The target was a bacterial acetyltransferase of the GNAT family, possibly a single domain of a longer protein, and the binder was a nanobody of 119 residues. Every structure and binding effect described here came from computation, not measurement.

Target sequence: MTQTETEILPFDRTTHLDDLLKLTVRAWEPVFPKMERAIPGYVYDSFYPKGWKTRQLDDVRTMCKDPDVHLFITRTDGKMSGYLGVKSHEEDNMGEIYIIAVDPDFQRHGIGRTLMDFAFDWMRDEGLAMVMVETGGDPGHAPARAVYEDAGFERYPVARYFRKL

Starting nanobody, numbered sequentially along the chain and not by an antibody scheme: QVQLQESGGGLVQSGGSLRLSCAASRNNVSNGFNGWYRQAPGNQRELVASIMSRGRILYVDSVKGRFTISRDIAENTVYLQMNSLNPEDTAVYYCKGRETSKTGRKYYWGKGTQVTVSS

Here is the predicted structure of the unmutated complex.
């Protein structure tokens, strides 16, 4: 019999924002250094001139105010353990997992699966026919690619090119 | 056309209870989304509680443990039991329903019922 309890809640900016921002830094800490090594330096420097933490936190703050992004958190044993943002693209009959994050201390607790299953239910309730998630092809995102493929996502091939001017 | 009628609002003292009802004119309660929202003066309408189409129930953190959403399919009615009320719960409460058809989803709002919690 497990003693671990995880609940899903709608995000509330007045009570959850600070914990969500702290979780954001923790969840992306292992990703950004690997991604920086895998892409051209001028691209990284242009996107993150003040560092990735500043940019990521600013982007997440903006997301938290965006009415098109529907946000949910998980709380496990009284602590925020993850969060999920979803969007609808009604003209494409498609849902999007816009962002999904799990606190490293709660890895292997099934939080990511719990959030993905919730996202699928949310999108089914919206009448959407398919779900999309984007992730990088770099080594830092290899764990995410594995998780999505294990969940039954099929890869849409894309390429992104840069050239210094 | 689906019509939603809220009832059960009123004035109550802090610590008290109210039970809100939302009756639908057509059967849109079973197998569908049902939700309660509230709007305080000067604020945007916010979700309070919902029942998703596959039965998952969500509560906003500020009401969890105090409010209970339920539905009675036979009566085509959704309820919100509100216990341990405090003045911050003062708002107009709206029910929201959804009807799914081949042409898409239609969302329906009730006219609202006032809940006032005095200290």
């Amino acid at each position: 019999m497990t003693q671990t309890e995880t609940e899903i809640l709608p995000f509330d900016r007045t009570t959850h924002l600070d914990d969500l921002l702290k979780l954001t830094v923790r969840a992306w800490e292992p990703v950004f250094p690997k991604m920086e090594r895998a892409i051209p330096g001028y691209v990284y420097d242009s996107f993150y001139p003040k560092g990735w933490k500043t940019r990521q936190l600013d982007d997440v703050r903006t997301m938290c105010k965006d009415p098109d992004v529907h946000l949910f958190i998980t709380r496990t044993d009284g602590k925020m353990s993850g969060y999920l943002g979803v969007k609808s693209h009604e003209e494409d009959n498609m849902g999007e997992i816009y962002i999904i994050a799990v606190d490293p201390d709660f890895q292997r607790h099934g939080i990511g699966r719990t959030l993905m299953d919730f996202a699928f239910d949310w999108m089914r309730d919206e009448g959407l026919a398919m779900v999309m998630v984007e992730t990088g092809g770099d080594p830092g995102h290899a764990p995410a690619r594995a998780v999505y493929e294990d969940a039954g996502f099929e890869r849409y091939p894309v390429a992104r090119y840069f050239r210094k001017l | 056309q689906v019509q939603l009628q809220e009832s059960g609002g009123g004035l109550v003292q802090s610590g008290g209870s109210l039970r809100l009802s939302c009756a639908a004119s057509r059967n849109n309660v079973s197998n569908g989304f049902n939700g309660w929202y509230r709007q305080a003066p000067g604020n945007q309408r916010e979700l309070v509680a919902s029942i998703m189409s596959r039965g998952r129930i969500l509560y906003v953190d500020s009401v969890k443990g105090r409010f209970t959403i339920s539905r009675d399919i036979a009566e085509n009615t959704v309820y919100l039991q509100m216990n341990s009320l405090n003045p911050e719960d003062t708002a107009v409460y709206y029910c929201k329903g959804r009807e799914t058809s081949k042409t898409g989803r239609k969302y329906y709002w009730g006219k609202g019922t006032q809940v006032t919690v005095s200290s």

The site centred on a helical stretch of the target bearing Phe118, Asp121, Trp122, Arg124, Asp125 and Glu126, followed by the loop residues Gly127 and Leu128. Nearby strands contributed Glu7, Ile8, Leu9, Pro10, Phe72 and Arg75. The starting nanobody set CDR2 against the helix and the nonpolar patch beside it, while CDR3 reached Asp125 and Glu126. In its framework, Asp61 paired with target Arg75, and Lys64 with target Glu7. All swaps were made in the nanobody.

The first design changed leucine 58 to tyrosine in CDR2 and arginine 105 to histidine in CDR3. Predicted affinity fell relative to the start. Leu58 had rested against target Pro10, Phe72 and Phe118, and Arg105 had hydrogen-bonded to the backbone of target Glu126. The variant could not be placed reliably. Tyrosine may have crowded the nonpolar patch, or the shorter histidine may have fallen short of Glu126.

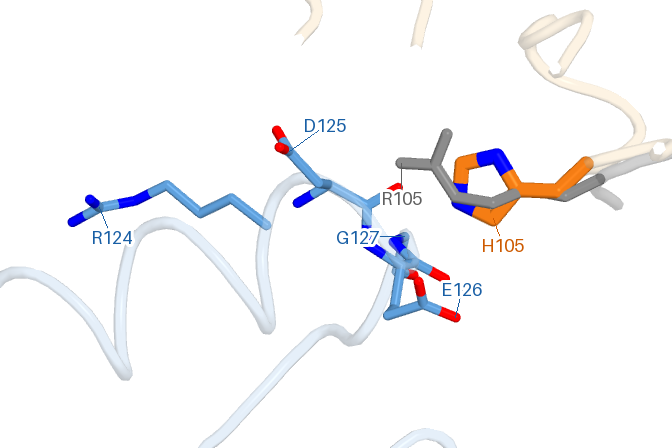
Arginine 105 to histidine near target Asp125 and Glu126, with the variant laid onto the earlier pose, the old side chain gray, the new one orange and target residues blue. Only one of the repeated predictions is pictured each time, with dashes for its possible hydrogen bonds; some don't hold up in repeat predictions, and the text doesn't count them.

Changing methionine 52 to leucine, alone on the starting sequence, was computed to be unfavorable. In CDR2, Met52 had lain across target Phe118, Asp121, Trp122 and Asp125. No dependable pose emerged for the variant, though a shorter, branched side chain might cover that helical face less fully. The starting nanobody was kept.

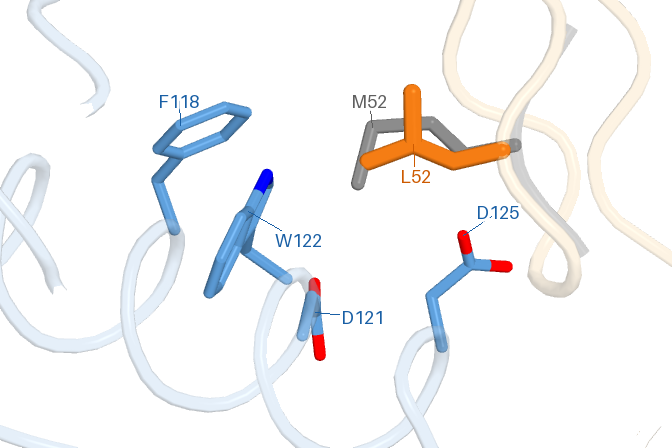
Methionine 52 to leucine beside target Phe118, Asp121, Trp122 and Asp125.

Arginine 54 to serine in CDR2, together with arginine 98 to lysine in CDR3, was predicted to improve binding. Arg54 had sat against target Arg124, bringing like charges together, whereas the small, neutral serine only grazed target Asp121. Lys98 kept the hydrogen bond to the backbone of target Asp125 but lacked the arginine's salt bridge to Glu126. Relief of repulsion was thus the likelier explanation, although neither swap was tried alone. This became the best design so far.

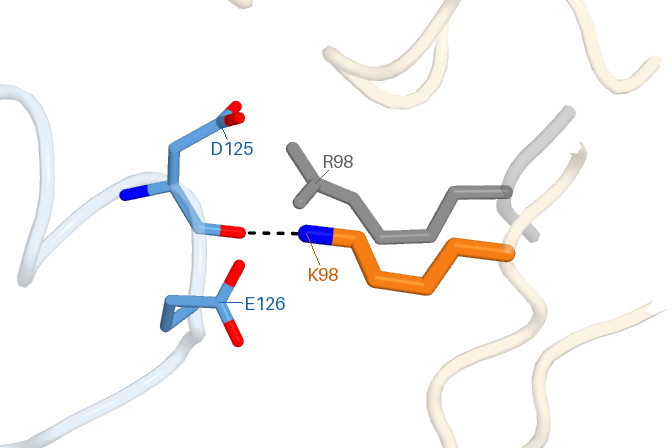
Arginine 98 to lysine next to target Asp125 and Glu126.

On that background came serine 53 to arginine in CDR2 and threonine 100 to isoleucine in CDR3. Predicted affinity rose again. Ser53 had hydrogen-bonded to target Asp125 through both backbone and side chain. Arg53 kept the backbone bond, formed a salt bridge with Asp125 and reached the backbone of target Arg124 and Asp125, as suits a long cation near an acidic helix end. Ile100 leaned on target Glu126, where threonine had made no lasting contact.

Elsewhere, binder Lys98 gained a salt bridge to Asp125 and binder Arg105 met target Leu128, while binder Asp61 lost its hydrogen bond to target His16. Either swap could have contributed, and both were carried forward.

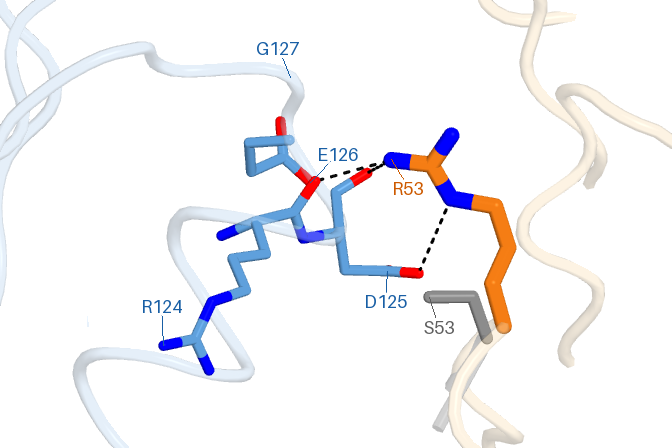
Serine 53 to arginine among target Arg124, Asp125, Glu126 and Gly127.

Methionine 52 to leucine was then tried on this new background, and predicted binding was essentially unchanged. Leucine stayed against target Asp121 and Asp125 but gave up methionine's contacts with Phe118 and Trp122. The swaps acquired since the start may have made those contacts less necessary. The best design so far kept its methionine.

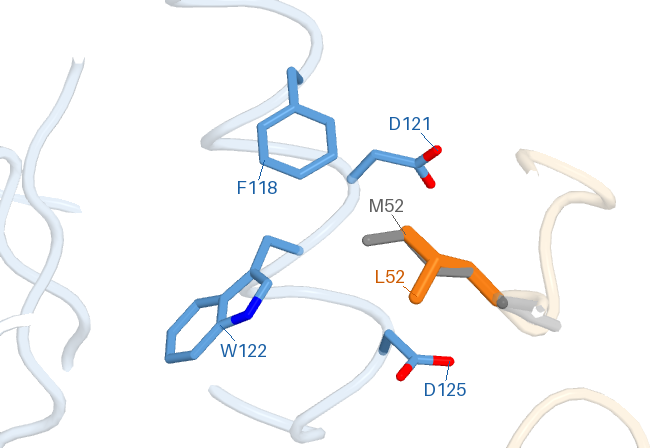
Methionine 52 to leucine facing target Phe118, Asp121, Trp122 and Asp125.

The next design combined methionine 52 to leucine with threonine 103 to glycine in CDR3, and it was computed to be favorable. Leu52 again touched only target Asp121 and Asp125, and neither residue at 103 made steady contact. Binder Asp61 recovered its hydrogen bond to target His16, while binder Arg105 left target Leu128. Since leucine alone had been neutral, the gain pointed to glycine, at least alongside Leu52. The contacts offered no clear reason, but glycine may have eased the bend of the loop. Both swaps entered the best design so far.

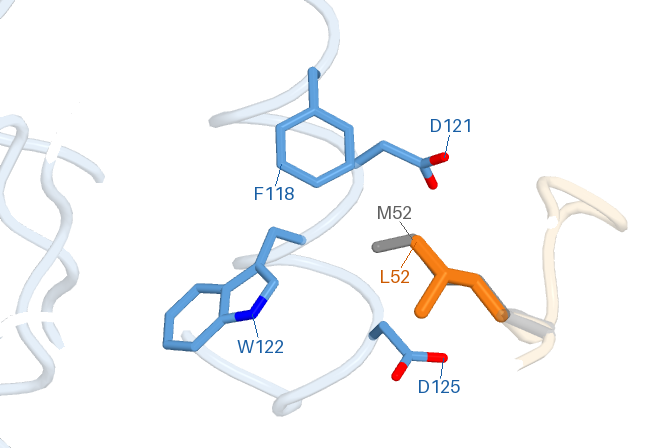
Methionine 52 to leucine, with target Phe118, Asp121, Trp122 and Asp125 around it.

With leucine 52 to lysine and arginine 105 to histidine, predicted affinity fell sharply. Arg105 had by then formed salt bridges with target Glu90 and Glu126, which a mostly uncharged histidine would struggle to replace. Lysine might have seemed suited to the aspartates beside position 52, but its charge would also have come near target Phe118 and Trp122. The pose was too uncertain to tell these effects apart.

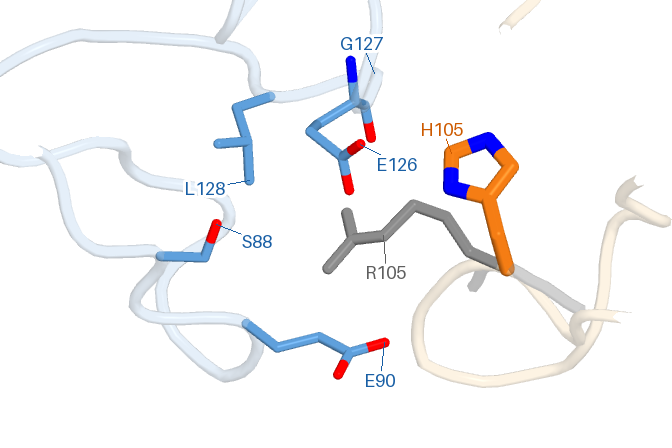
Arginine 105 to histidine near target Glu90, Glu126 and Leu128, with the variant laid onto the earlier pose.

Arginine 53 to tyrosine, paired with tyrosine 107 to histidine in CDR3, was predicted to impair binding severely. Arg53 had gripped target Asp125 and the adjacent backbone, and Tyr107 had hydrogen-bonded to target Glu126. No trustworthy arrangement was found for the variant. Losing the charge at 53 and shortening the donor at 107 could each have loosened the hold on these acids.

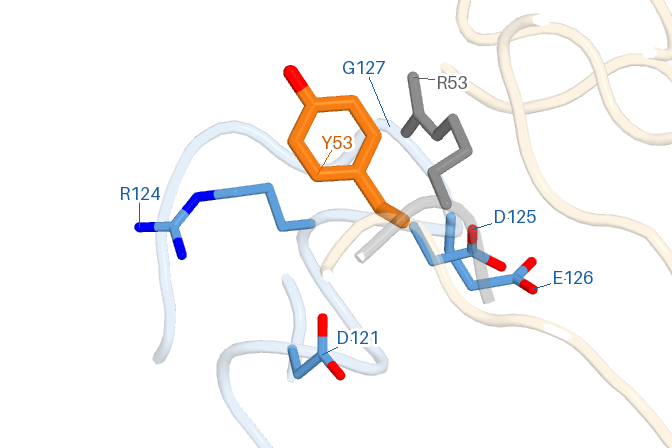
Arginine 53 to tyrosine by target Asp121, Arg124, Asp125 and Glu126.

A single swap in CDR1, asparagine 31 to leucine, reduced predicted binding. Neither side chain touched the target consistently, and the only contact lost was between binder Lys64 and target Leu9. That did little to explain the result, which may have reflected a change in loop shape. Asn31 stayed.

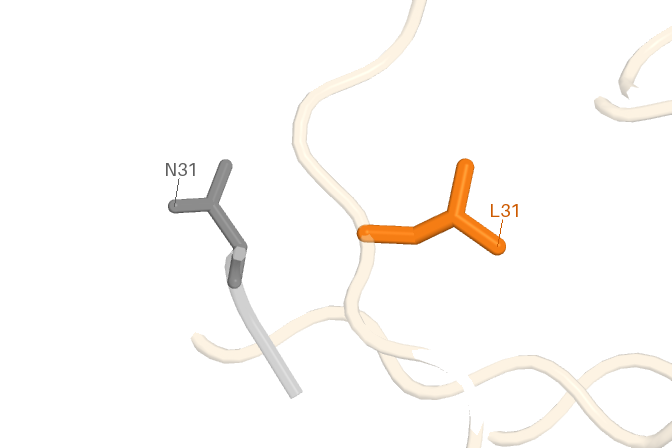
Asparagine 31 to leucine, with the old binder laid onto the new pose and no target residue close enough to be drawn.

Predicted binding was greatly reduced by phenylalanine 33 to histidine in CDR1 combined with arginine 53 to glutamine. Phe33 had made no steady contact, and histidine merely brushed target Asp125. Gln53 kept the hydrogen bond from its own backbone to Asp125, but the salt bridge and the bonds to the target backbone disappeared. This suggested that hydrogen-bonding ability could not stand in for arginine's charge and reach, though His33 may have shared the responsibility.

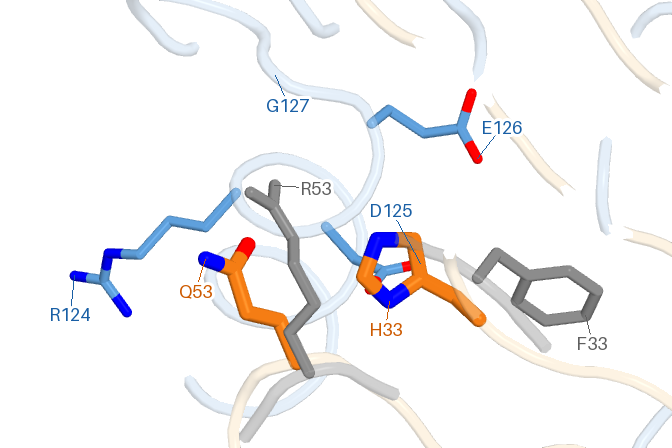
Arginine 53 to glutamine and phenylalanine 33 to histidine, shown with target Arg124, Asp125 and Glu126.

Leucine 52 to isoleucine with arginine 105 to glycine was computed to be strongly unfavorable. Glycine removed the side chain that had bridged target Glu90 and Glu126, and isoleucine moved a branch closer to the backbone opposite target Asp121 and Asp125. The lost charge seemed the larger change, but the binder's position was too doubtful to confirm this.

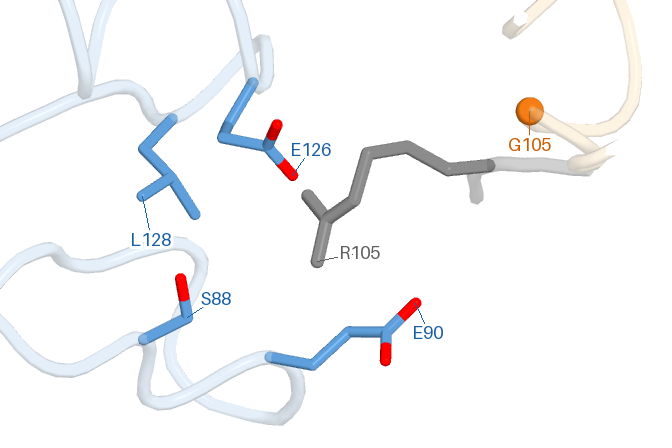
Arginine 105 to glycine near target Glu90, Glu126 and Leu128, with the variant laid onto the earlier pose.

When leucine 58 to methionine was joined with lysine 98 to tyrosine, predicted affinity fell steeply. Leu58 had nestled among target Ile8, Pro10, Phe72 and Phe118, and Lys98 had formed salt bridges with target Asp125 and Glu126. The variant had no well-defined placement. Methionine preserved nonpolar character but perhaps not the fit, while tyrosine could not supply a positive charge.

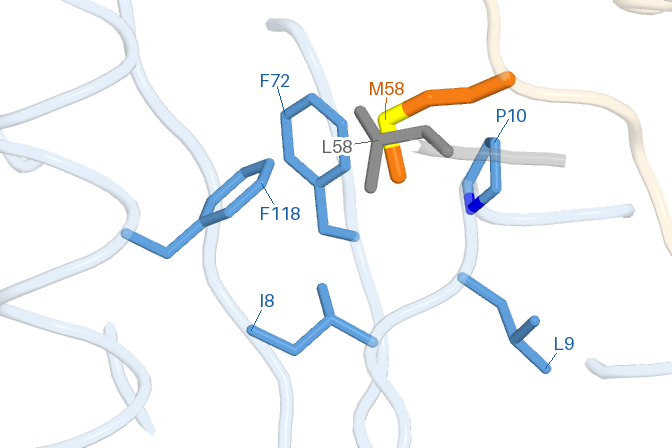
Leucine 58 to methionine against target Ile8, Pro10, Phe72 and Phe118.

Another design carried phenylalanine 33 to tyrosine and leucine 52 to histidine. It was predicted to impair binding markedly. Leu52 had lain against target Asp121 and Asp125, and Phe33 had no regular target partner. With the new pose unresolved, a poor fit of histidine's polar ring against the helix and a disturbance of the binder by the added hydroxyl both remained possible.

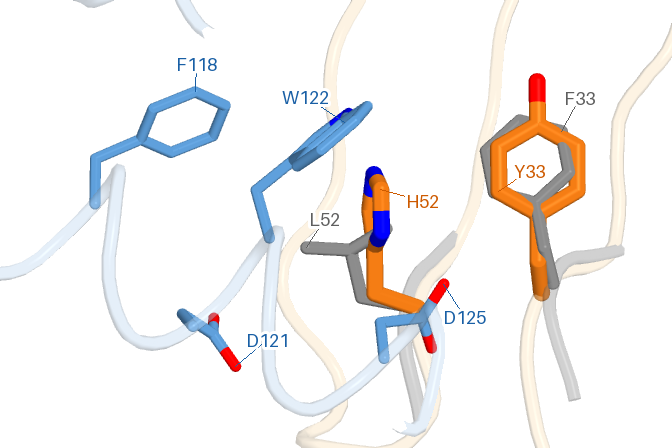
Leucine 52 to histidine and phenylalanine 33 to tyrosine near target Phe118, Asp121, Trp122 and Asp125, with the variant laid onto the earlier pose.

Phenylalanine 33 to aspartate plus arginine 105 to glutamine left predicted binding much reduced. Glutamine could not reproduce the salt bridges of Arg105 to target Glu90 and Glu126, and aspartate replaced a noncontacting ring with a negative charge near an acidic surface. Both plausibly weakened the attraction, though no credible pose was available to check. The best design so far stood.

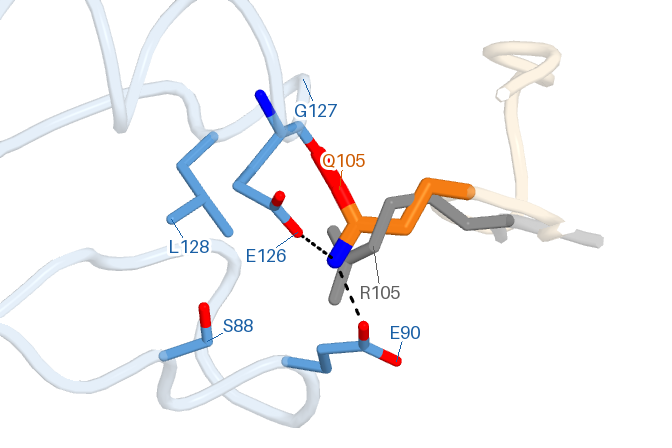
Arginine 105 to glutamine beside target Glu90, Glu126 and Leu128.

For arginine 56 to threonine, a single swap in CDR2, predicted binding was improved. Arg56 had touched target Phe118 and formed a salt bridge with Asp121. Threonine kept the Phe118 contact and hydrogen-bonded to Asp121 instead. A compact side chain with both a methyl and a hydroxyl may have suited this boundary between nonpolar and acidic surface, at less cost in lost flexibility. The swap was kept.

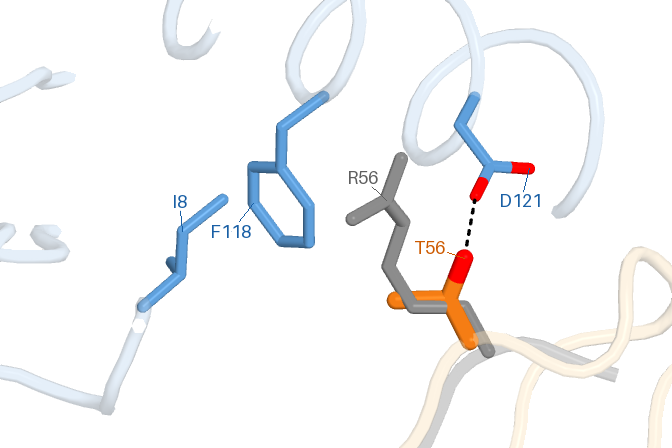
Arginine 56 to threonine alongside target Ile8, Phe118 and Asp121.

That design was the best overall, carrying Leu52, Arg53, Ser54, Thr56, Lys98, Ile100 and Gly103. Its predicted binding was far better than that of the start, and its interface was modelled with moderate confidence.

Final sequence: QVQLQESGGGLVQSGGSLRLSCAASRNNVSNGFNGWYRQAPGNQRELVASILRSGTILYVDSVKGRFTISRDIAENTVYLQMNSLNPEDTAVYYCKGKEISKGGRKYYWGKGTQVTVSS

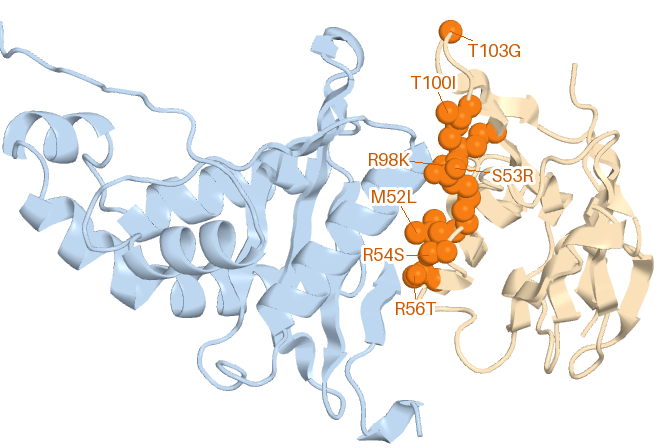
The whole final complex, with the target pale blue, the binder pale orange and side chains that differ from the start as orange spheres.

The predictions favored a binder that met target Asp125 and Glu126 with long, positive side chains: arginine at 53, lysine at 98 and arginine at 105, supported by Ile100 and the hydroxyl of Tyr107. Around target Asp121 they favored small hydroxyl-bearing residues, Ser54 and Thr56, both hydrogen-bonded to it in the final model. Binder Leu58 covered the nonpolar patch of target Ile8, Pro10, Phe72 and Phe118, while binder Asp61 and Lys64 kept their pairings with target Arg75 and Glu7. Position 52 accepted methionine or, in later backgrounds, leucine, and glycine was preferred at 103.

The predictions argued against placing a positive charge next to target Arg124, removing the charges at binder positions 53, 98 or 105, and replacing Leu58 or Phe33, although all of that evidence came from paired swaps. Leucine at 31 was disfavored on its own, so even positions without target contacts could not be assumed free to change.